The target is a bacterial regulatory protein of the ArsR family, from Pseudomonadota.

Target sequence: MKLANIIDFQKALGDETRIRILMVIYQHQLCLCHLAHIFKLANSTLSKHLDILRRNGFIHKRKQGRFHYFYFNSAYQQQLNWLFDILADDEIIQSDQKLVKQLIAQELEHLPEIHAKENIL

Starting antibody Fv, with the heavy and light chains each numbered sequentially: VH: QVQLVQSGAEVKKPGASVKVSCKGSGYIFSIGYMHWVRQAPGQRLEWIGEIDPKIGEAKYNQKFKGRVTLTVDISASTAYMELSSLRSEDTAVYYCARQVPHILGGLSYYIWGQGTLVTVSS VL: DVVMTQSPLSLPVTPGEPASISCRSSQSLLGDGDISSLNWYLQKPGQSPQLLIYGASYRASGVPDRFSGSGSGTDFTLKISRVEAEDVGVYYCMQDHEDPLTFGQGTKVEIK

Modelled complex:
């Protein structure tokens, strides 16, 4: 990784909202509409944050049917384990995770049975 | 409980307009897309268009070229389909259908309203 | 537009016997992850369409296991291993790979 790339990498992580988004996407694939609901952000603001994370390789975008989902780049696992470990007990991060789990539970009551883990790839 | 409840049946004259409502409940209205589909007697289902309820942006089947307007009222959790310049061949059952994105990145699916019969006759 | 073609258009059945419905698309419905954007619906008399199968082969919640979907790309099949009286109605395939969403002609399944 070149010096300019590591600077951009660090700048991408230098925002509270982007770290919170990354911590959610690290564990869950979500569409723009789910993320906008969780973080209470306008679509344009959220898209700017997601574009920064995506351009720097932290996350990818994929199409499932007609929806675009954002997911963690597993090639960055080794580079980011320190961040995930340090933030595991953070109160803001835990609060975000609780909201995501509540949303997932509410939505799963109404979703058809699927083998999503095997079919996302 | 996720529900889509549509407005009641309507009888219209040729050349009039009709506006069908579709009220959603039991889910976050801004998540997913709202589709409109119709079925004329003895015919296949036909897609009219879709609207993204968060931003109000709609896309239309070109067949309806300027005769259909899709709108939403987020505060009322209600979608609307207005079809103008009605003809006898517009006699059909009109459905709203919510396309539900899977929260965990799986396949999406559709939840349908009960349908609204629109009869166009002289 | 993606053209969806079903066969047969009419399928008289005897309860307890198997049934099979074919659907062909004019272009590939294959998306990311090798999953085809093909859905099967049952419309019972006087009712709205009910989802049976999505992604070509996945049963919707509450759908009996006598229903199965198969196929990929352009050729798809819905099978009912043992038809029951409650299975009568019109079956539709639908693609949501691209706009406009398009449906097959329907297959009317009825007791003979």
């Amino acid at each position: 990784m070149k010096l300019a790339n590591i600077i951009d990498f660090q700048k991408a992580l230098g925002d509270e909202t982007r770290i919170r988004i990354l911590m959610v996407i690290y564990q869950h694939q979500l569409c723009l509409c789910h993320l906008a609901h969780i973080f209470k952000l306008a679509n344009s603001t959220l898209s700017k944050h997601l574009d920064i994370l995506r351009r720097n390789g932290f996350i990818h975008k994929r199409k499932q049917g007609r929806f675009h989902y954002f997911y963690f780049n597993s090639a960055y696992q080794q580079q980011l384990n320190w961040l995930f470990d340090i933030l595991a007990d953070d109160e803001i991060i835990q609060s975000d995770q609780k909201l995501v789990k509540q949303l997932i539970a509410q939505e799963l009551e109404h979703l058809p049975e699927i083998h999503a883990k095997e079919n996302i790839l | 409980q996720v529900q889509l409840v549509q407005s009641g049946a309507e009888v219209k004259k040729p050349g009039a307009s009709v506006k069908v409502s579709c009220k959603g409940s039991g889910y976050i209205f801004s998540i997913g897309y709202m589709h409109w589909v119709r079925q004329a007697p003895g015919q296949r289902l036909e897609w009219i268009g879709e609207i993204d309820p968060k931003i109000g942006e709609a896309k239309y089947n070109q067949k309806f070229k300027g005769r259909v307007t899709l709108t939403v009222d987020i505060s009322a959790s209600t979608a609307y389909m207005e079809l103008s310049s009605l003809r006898s061949e517009d006699t059909a059952v009109y459905y709203c259908a919510r396309q539900v994105p899977h929260i965990l990145g799986g396949l999406s699916y559709y939840i349908w309203g009960q349908g609204t019969l629109v009869t166009v006759s002289s | 537009d993606v053209v969806m073609t079903q066969s047969p258009l009419s399928l008289p059945v005897t309860p307890g016997e198997p049934a099979s419905i074919s659907c062909r698309s004019s272009q590939s419905l294959l998306g990311d992850g090798d999953i085809s954007s093909l859905n099967w619906y049952l419309q019972k008399p006087g009712q709205s369409p009910q989802l049976l199968i999505y992604g070509a082969s996945y049963r919707a919640s509450g759908v009996p296991d006598r229903f199965s979907g198969s196929g990929s790309g352009t050729d798809f099949t819905l099978k009912i291993s043992r038809v029951e009286a409650e299975d009568v109605g019109v079956y539709y395939c639908m693609q949501d790979h691209e706009d406009p969403l398009t449906f097959g002609q329907g297959t009317k399944v009825e007791i003979k």

All structures and changes in binding described here come from computer prediction, not from laboratory measurement.

Heavy Pro101Tyr, in CDR-H3, is predicted to weaken binding relative to the starting design. The proline rests against target Cys31, His34 and Phe67, whereas the tyrosine mutant cannot be placed on the target with confidence. A large aromatic ring may not fit there, or the loop may need proline's rigidity. The starting design remains the running best.

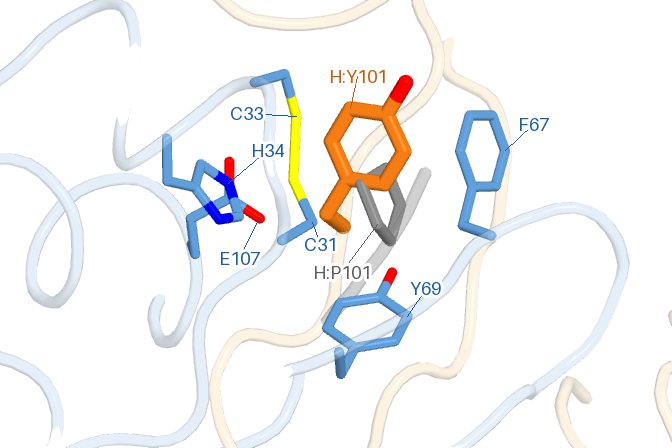
Heavy Pro101Tyr near target Cys31, His34 and Phe67, with the old side chain in gray, the new one in orange and target residues in blue. These views use one predicted model apiece and draw its polar contacts as dashes; some don't hold up in repeat predictions, and the text doesn't count them.

Heavy Val100Lys/Leu104Tyr also ranks worse. Of these CDR-H3 residues, Val100 only grazes target Glu107, while Leu104 lies against target Ile104. The mutant has no reliable modelled position, so nothing shows that the lysine pairs with the glutamate. Disturbing the leucine's aliphatic contact is a plausible cost, but either mutation could be responsible.

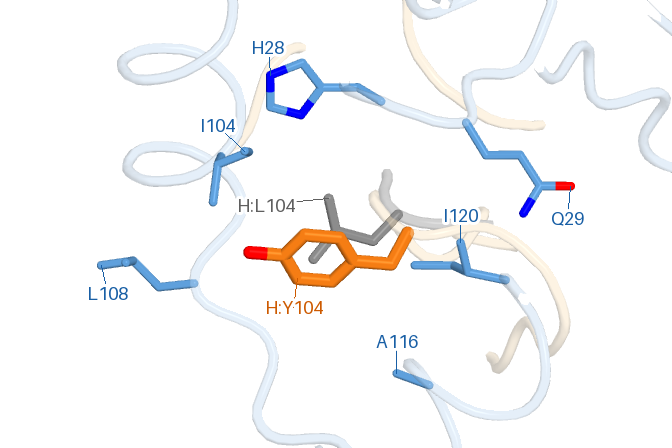
Heavy Leu104Tyr with target Gln29, Ile104 and Leu108.

With heavy Ile103Asn/Ser108Tyr, both in CDR-H3, predicted binding is essentially unchanged. Ile103 reaches target Leu30, His34, Leu103, Ile104 and Glu107, of which the polar asparagine keeps only Ile104. The tyrosine retains the serine's contact with target Phe67 and extends to Gln64 and Gly65, while heavy Arg98 gains a salt bridge to target Glu107. Gains and losses may cancel, and the pair is not kept.

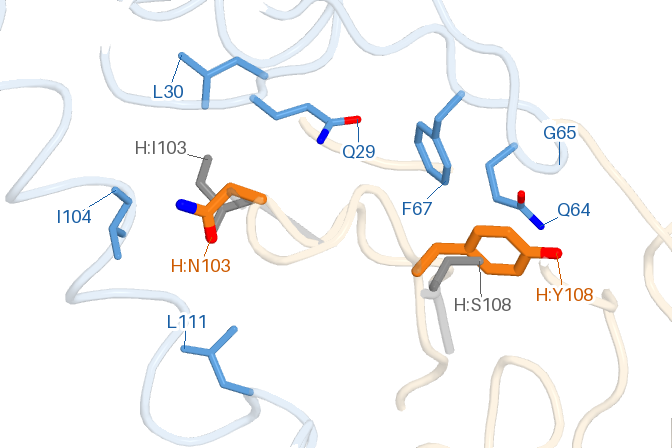
Heavy Ile103Asn/Ser108Tyr with target Leu30, Gln64, Gly65, Phe67 and Ile104.

The mutant heavy Ile31Thr/light Asp99Glu comes out behind in the prediction. Heavy Ile31, in CDR-H1, leans on target His34 and His37, and light Asp99, in CDR-L3, forms a salt bridge with target Arg66. The mutant's placement is too uncertain to read new contacts. Threonine offers less nonpolar surface and glutamate holds the same charge farther out, so either might spoil the fit.

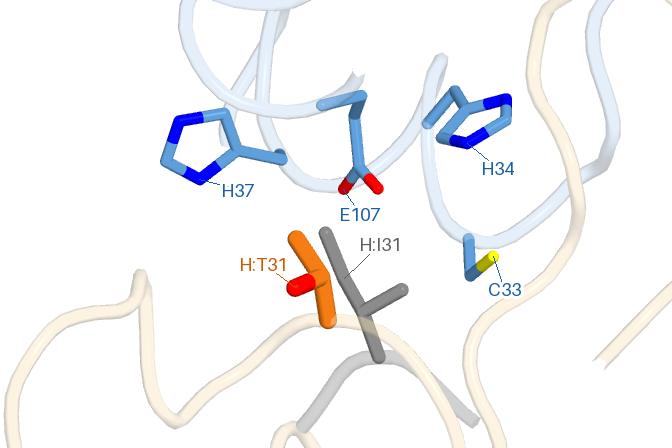
Heavy Ile31Thr beside target Cys33, His34 and His37.

Heavy Ile31Met/light Asp32Tyr ranks about level with the running best. Methionine, hydrophobic but longer than isoleucine, keeps target His34 and His37 and also reaches Cys33 and Leu103. In CDR-L1, the aspartate's hydrogen bond to the target Lys63 backbone gives way to tyrosine contact with Arg62 and main-chain bonds to Lys63 and Gln64. CDR-H3 gains some contacts and loses others, and neither mutation is carried forward.

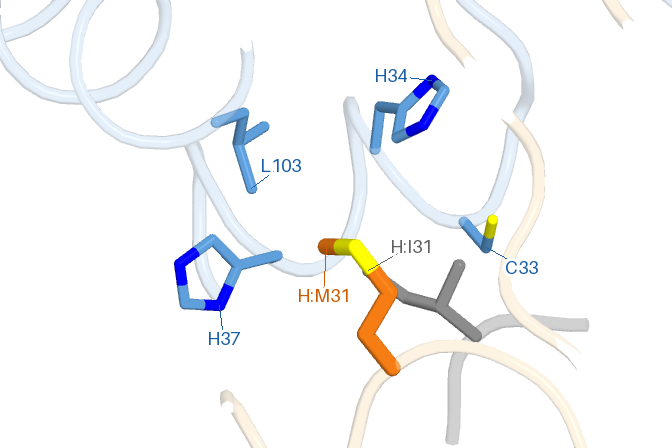
Heavy Ile31Met among target Cys33, His34, His37 and Leu103.

Heavy Gly32Asn/light Asp99Lys is predicted to diminish binding sharply. Heavy Gly32, in CDR-H1, sits at the edge of target Cys33 and Phe67, where there may be little room for a side chain. The lysine puts a positive charge where light Asp99 pairs with target Arg66. Repulsion is a likely contributor, although the mutant yields no trustworthy complex and the two effects cannot be separated.

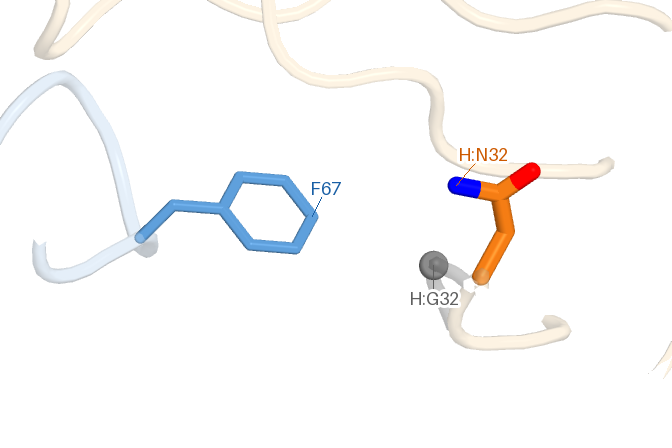
Heavy Gly32Asn near target Phe67, with the mutant laid onto the earlier design's pose.

Heavy His102Leu, in CDR-H3, is predicted to boost binding greatly and becomes the running best. Leucine preserves the main-chain hydrogen bond to target Tyr69 and the contact with Leu111, and adds contact with Glu107. The backbones of heavy Pro101 and Ile103 gain hydrogen bonds to target His34 and Glu107 respectively, though some other contacts lapse, including light Tyr54 with target Pro112. A nonpolar side chain probably suits the surface beside target Leu111 better than histidine does, helping the loop settle.

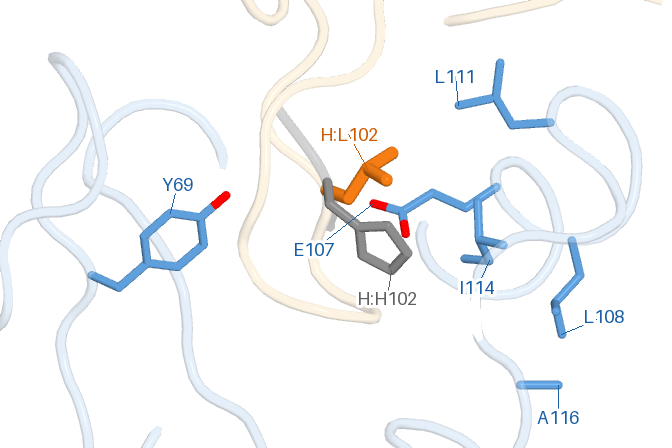
Heavy His102Leu with target Tyr69, Glu107, Leu108 and Leu111.

Adding light Tyr58Ser/Arg59Leu leaves predicted binding about the same. These CDR-L2 positions lie at the fringe of the interface. The tyrosine has no consistent partner and the serine only brushes target Glu118, while the arginine's faint contact with target Glu113 disappears with leucine. Little seems to depend on either side chain, and the pair is set aside.

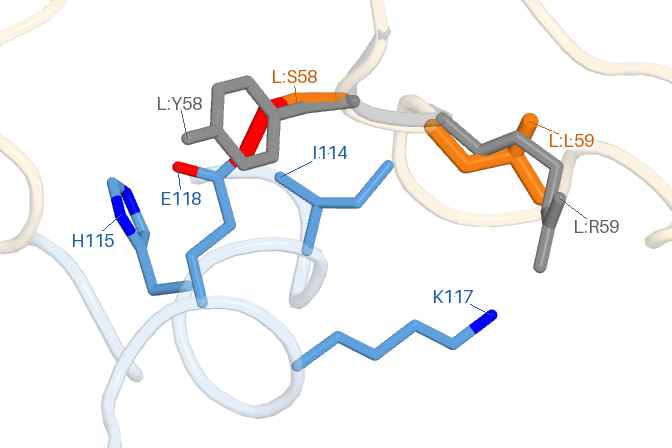
Light Tyr58Ser/Arg59Leu near target Ile114, His115, Lys117 and Glu118.

Light Gly31Ser, in CDR-L1, ranks far worse. Glycine makes only glancing contact with target Lys63 and Gln64, whereas serine sits against Gln64 and hydrogen-bonds to the backbone of target Gly65. These added contacts do not explain the drop. One possibility is that the loop needs a backbone shape that glycine adopts more easily than other residues.

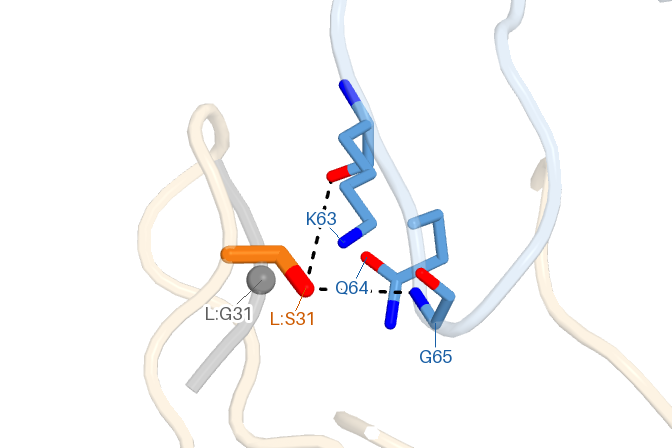
Light Gly31Ser beside target Lys63, Gln64 and Gly65.

For heavy Gln99Ser/light Ser37Asp, predicted binding is improved, and both mutations join the running best. In CDR-H3, the smaller serine still meets target Phe67. In CDR-L1, aspartate keeps the hydrogen bonds to target Gln64 and the Gly65 backbone and now also presses against Gly65, perhaps helped by a carboxylate being a strong hydrogen-bond acceptor. Elsewhere, heavy Ile31 picks up target Cys33 and heavy His35 picks up target Arg66. The gain cannot be assigned to either mutation alone.

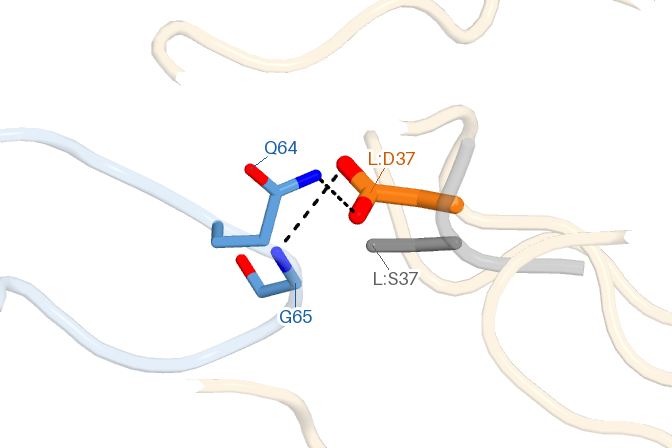
Light Ser37Asp with target Gln64 and Gly65.

Heavy Ser30Thr/Gly105Leu is predicted to strengthen binding and is carried forward. Threonine in CDR-H1 skims target Cys33 just as serine does. In CDR-H3, the glycine's slight contacts with target Gln29, Arg62 and Ile120 become equally slight leucine contacts with Gln29, Glu107 and Ile114. Light Asp96 gains contact with target Arg66, while heavy Gly106 loses a main-chain bond to target Arg62. The contacts give no clear reason for the improvement.

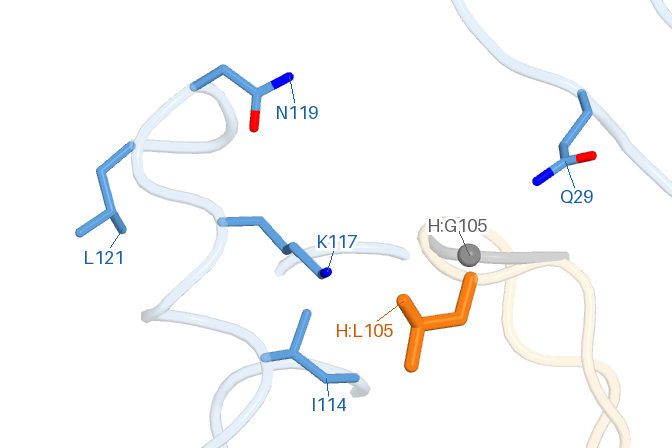
Heavy Gly105Leu near target Gln29, Ile114 and Lys117.

Light Gly33Thr comes out about even in the prediction and is not kept. This CDR-L1 position already bonds to target Gln64 through its backbone, and threonine adds a side-chain hydrogen bond to the same residue. Such a bond may do little more than replace one made with water.

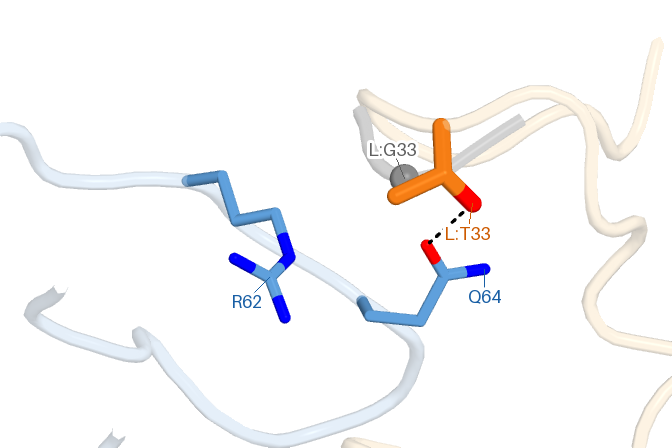
Light Gly33Thr beside target Arg62 and Gln64.

With heavy Ile28Asn/Leu104Tyr, predicted binding is reduced. The asparagine in CDR-H1 keeps the isoleucine's contact with target His37 and adds a hydrogen bond. In the running best, heavy Leu104 nestles among target Ile104, Leu108 and Ile114, with its backbone bonded to Glu107. Tyrosine instead lies against target Ile114 and Lys117, with its backbone bonded to Gln29. Both mutants containing Leu104Tyr rank worse, suggesting that this aliphatic patch prefers leucine, though neither tests it alone.

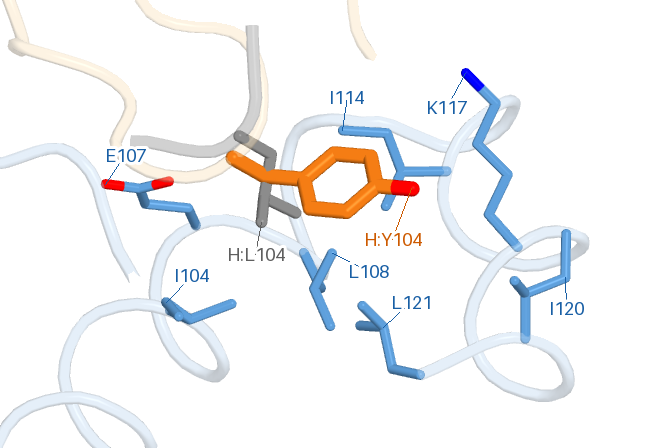
Heavy Leu104Tyr with target Ile104, Glu107, Leu108, Ile114 and Lys117.

Heavy Ile31Ser/Ile103His comes out far behind in the prediction. Ile31 covers target His34, His37 and Leu103, but serine scarcely reaches His34. The histidine keeps target Leu30 and Ile104 and adds a hydrogen bond to Glu107, yet gives up His28, His34 and Leu103. Heavy Pro101 also loses its backbone bond to target His34. Since the earlier mutant with heavy Ile103Asn holds level, the cost may lie at heavy position 31, in histidine's shape, or in losing both isoleucines together.

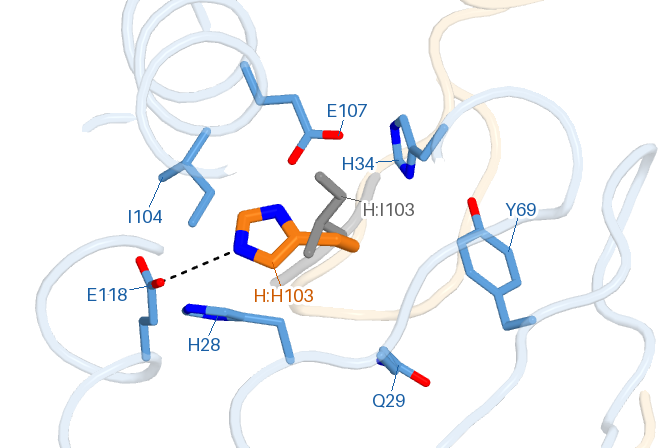
Heavy Ile103His among target His28, Gln29, His34, Ile104 and Glu107.

Heavy Ser108Met/Tyr110Phe is predicted to weaken binding severely. Both mutations remove a hydroxyl from CDR-H3. Serine hydrogen-bonds to the backbone of target Arg66 and touches Phe67, whereas methionine lies along Gly65, Arg66 and Phe67 without that bond. Phenylalanine loses the tyrosine's marginal contact with target Arg66, and light Asp96 loses that partner too. Bulk alone seems an unlikely cause, given the level result for the mutant with heavy Ser108Tyr, so the polar arrangement around target Arg66 may be what suffers.

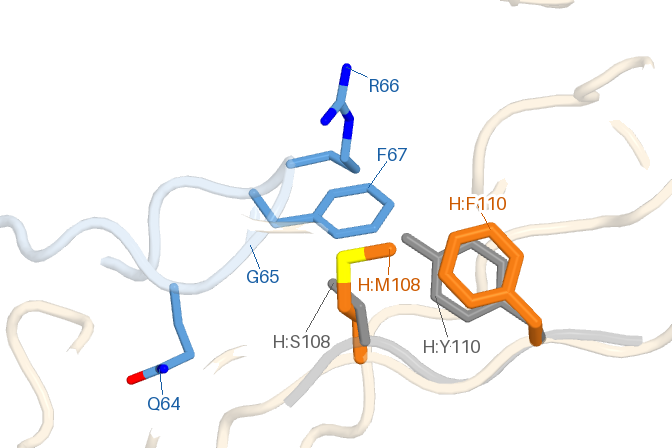
Heavy Ser108Met/Tyr110Phe with target Gln64, Gly65, Arg66 and Phe67.

Light Asp32Arg/Ile35Pro makes no appreciable difference to predicted binding, so the running best stands. The aspartate touches target Arg62 and Lys63 and hydrogen-bonds to the Lys63 backbone, while arginine hardly reaches Lys63. Proline preserves the isoleucine's main-chain bond to target Gln64. New contacts, such as heavy Gly106 with target Arg62, may offset the losses, or these CDR-L1 side chains may simply matter little.

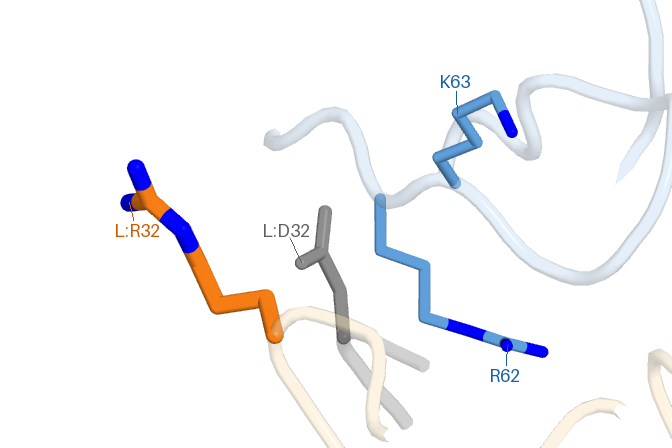
Light Asp32Arg beside target Arg62 and Lys63.

The best design overall carries heavy Ser30Thr/Gln99Ser/His102Leu/Gly105Leu and light Ser37Asp. It ranks far better than the starting design, and its interface is predicted with confidence.

Final sequence: VH: QVQLVQSGAEVKKPGASVKVSCKGSGYIFTIGYMHWVRQAPGQRLEWIGEIDPKIGEAKYNQKFKGRVTLTVDISASTAYMELSSLRSEDTAVYYCARSVPLILLGLSYYIWGQGTLVTVSS VL: DVVMTQSPLSLPVTPGEPASISCRSSQSLLGDGDISDLNWYLQKPGQSPQLLIYGASYRASGVPDRFSGSGSGTDFTLKISRVEAEDVGVYYCMQDHEDPLTFGQGTKVEIK

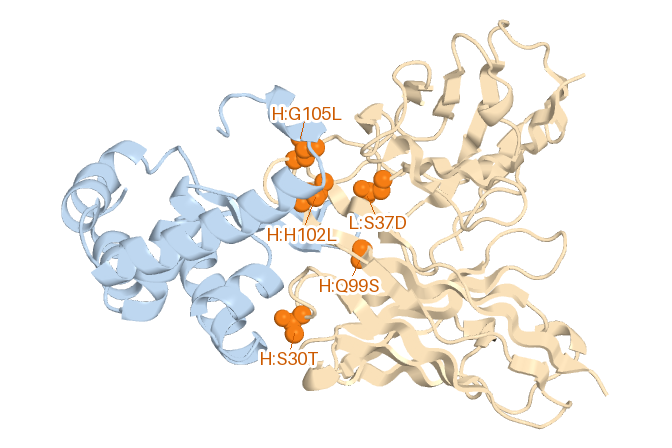
The whole final complex, with the target in pale blue, the binder in pale orange and side chains that differ from the start as orange spheres.

Against this target, the predictions favor an aliphatic CDR-H3 tip. Leucine at heavy 102, beside target Glu107 and Leu111, is the best-supported choice because its large gain comes from a single mutation. Heavy Pro101 sits on target His34 and Phe67, while heavy Ile103 and Leu104 together cover target Leu30, Leu103, Ile104, Leu108 and Ile114. Heavy 31 appears to want a sizeable hydrophobic residue, isoleucine or methionine, against target His34 and His37.

The target stretch from Arg62 to Arg66 is predicted to favor mostly polar partners. Heavy Glu50 and light Asp99 form salt bridges with target Arg66, heavy Ser108 bonds to its backbone, and light Asp37 engages target Gln64 and Gly65. Light 31 does better as glycine than as serine, whereas light 32, 33, 35, 58 and 59 tolerate the replacements tried.

The predictions argue directly against tyrosine at heavy 101 and serine at light 31. From paired mutations, and so less certainly, they also disfavor tyrosine at heavy 104, small polar residues at heavy 31, a longer or positive side chain at light 99, and removing the hydroxyls at heavy 108 and 110 together. An extra side-chain hydrogen bond is no assurance of better predicted binding.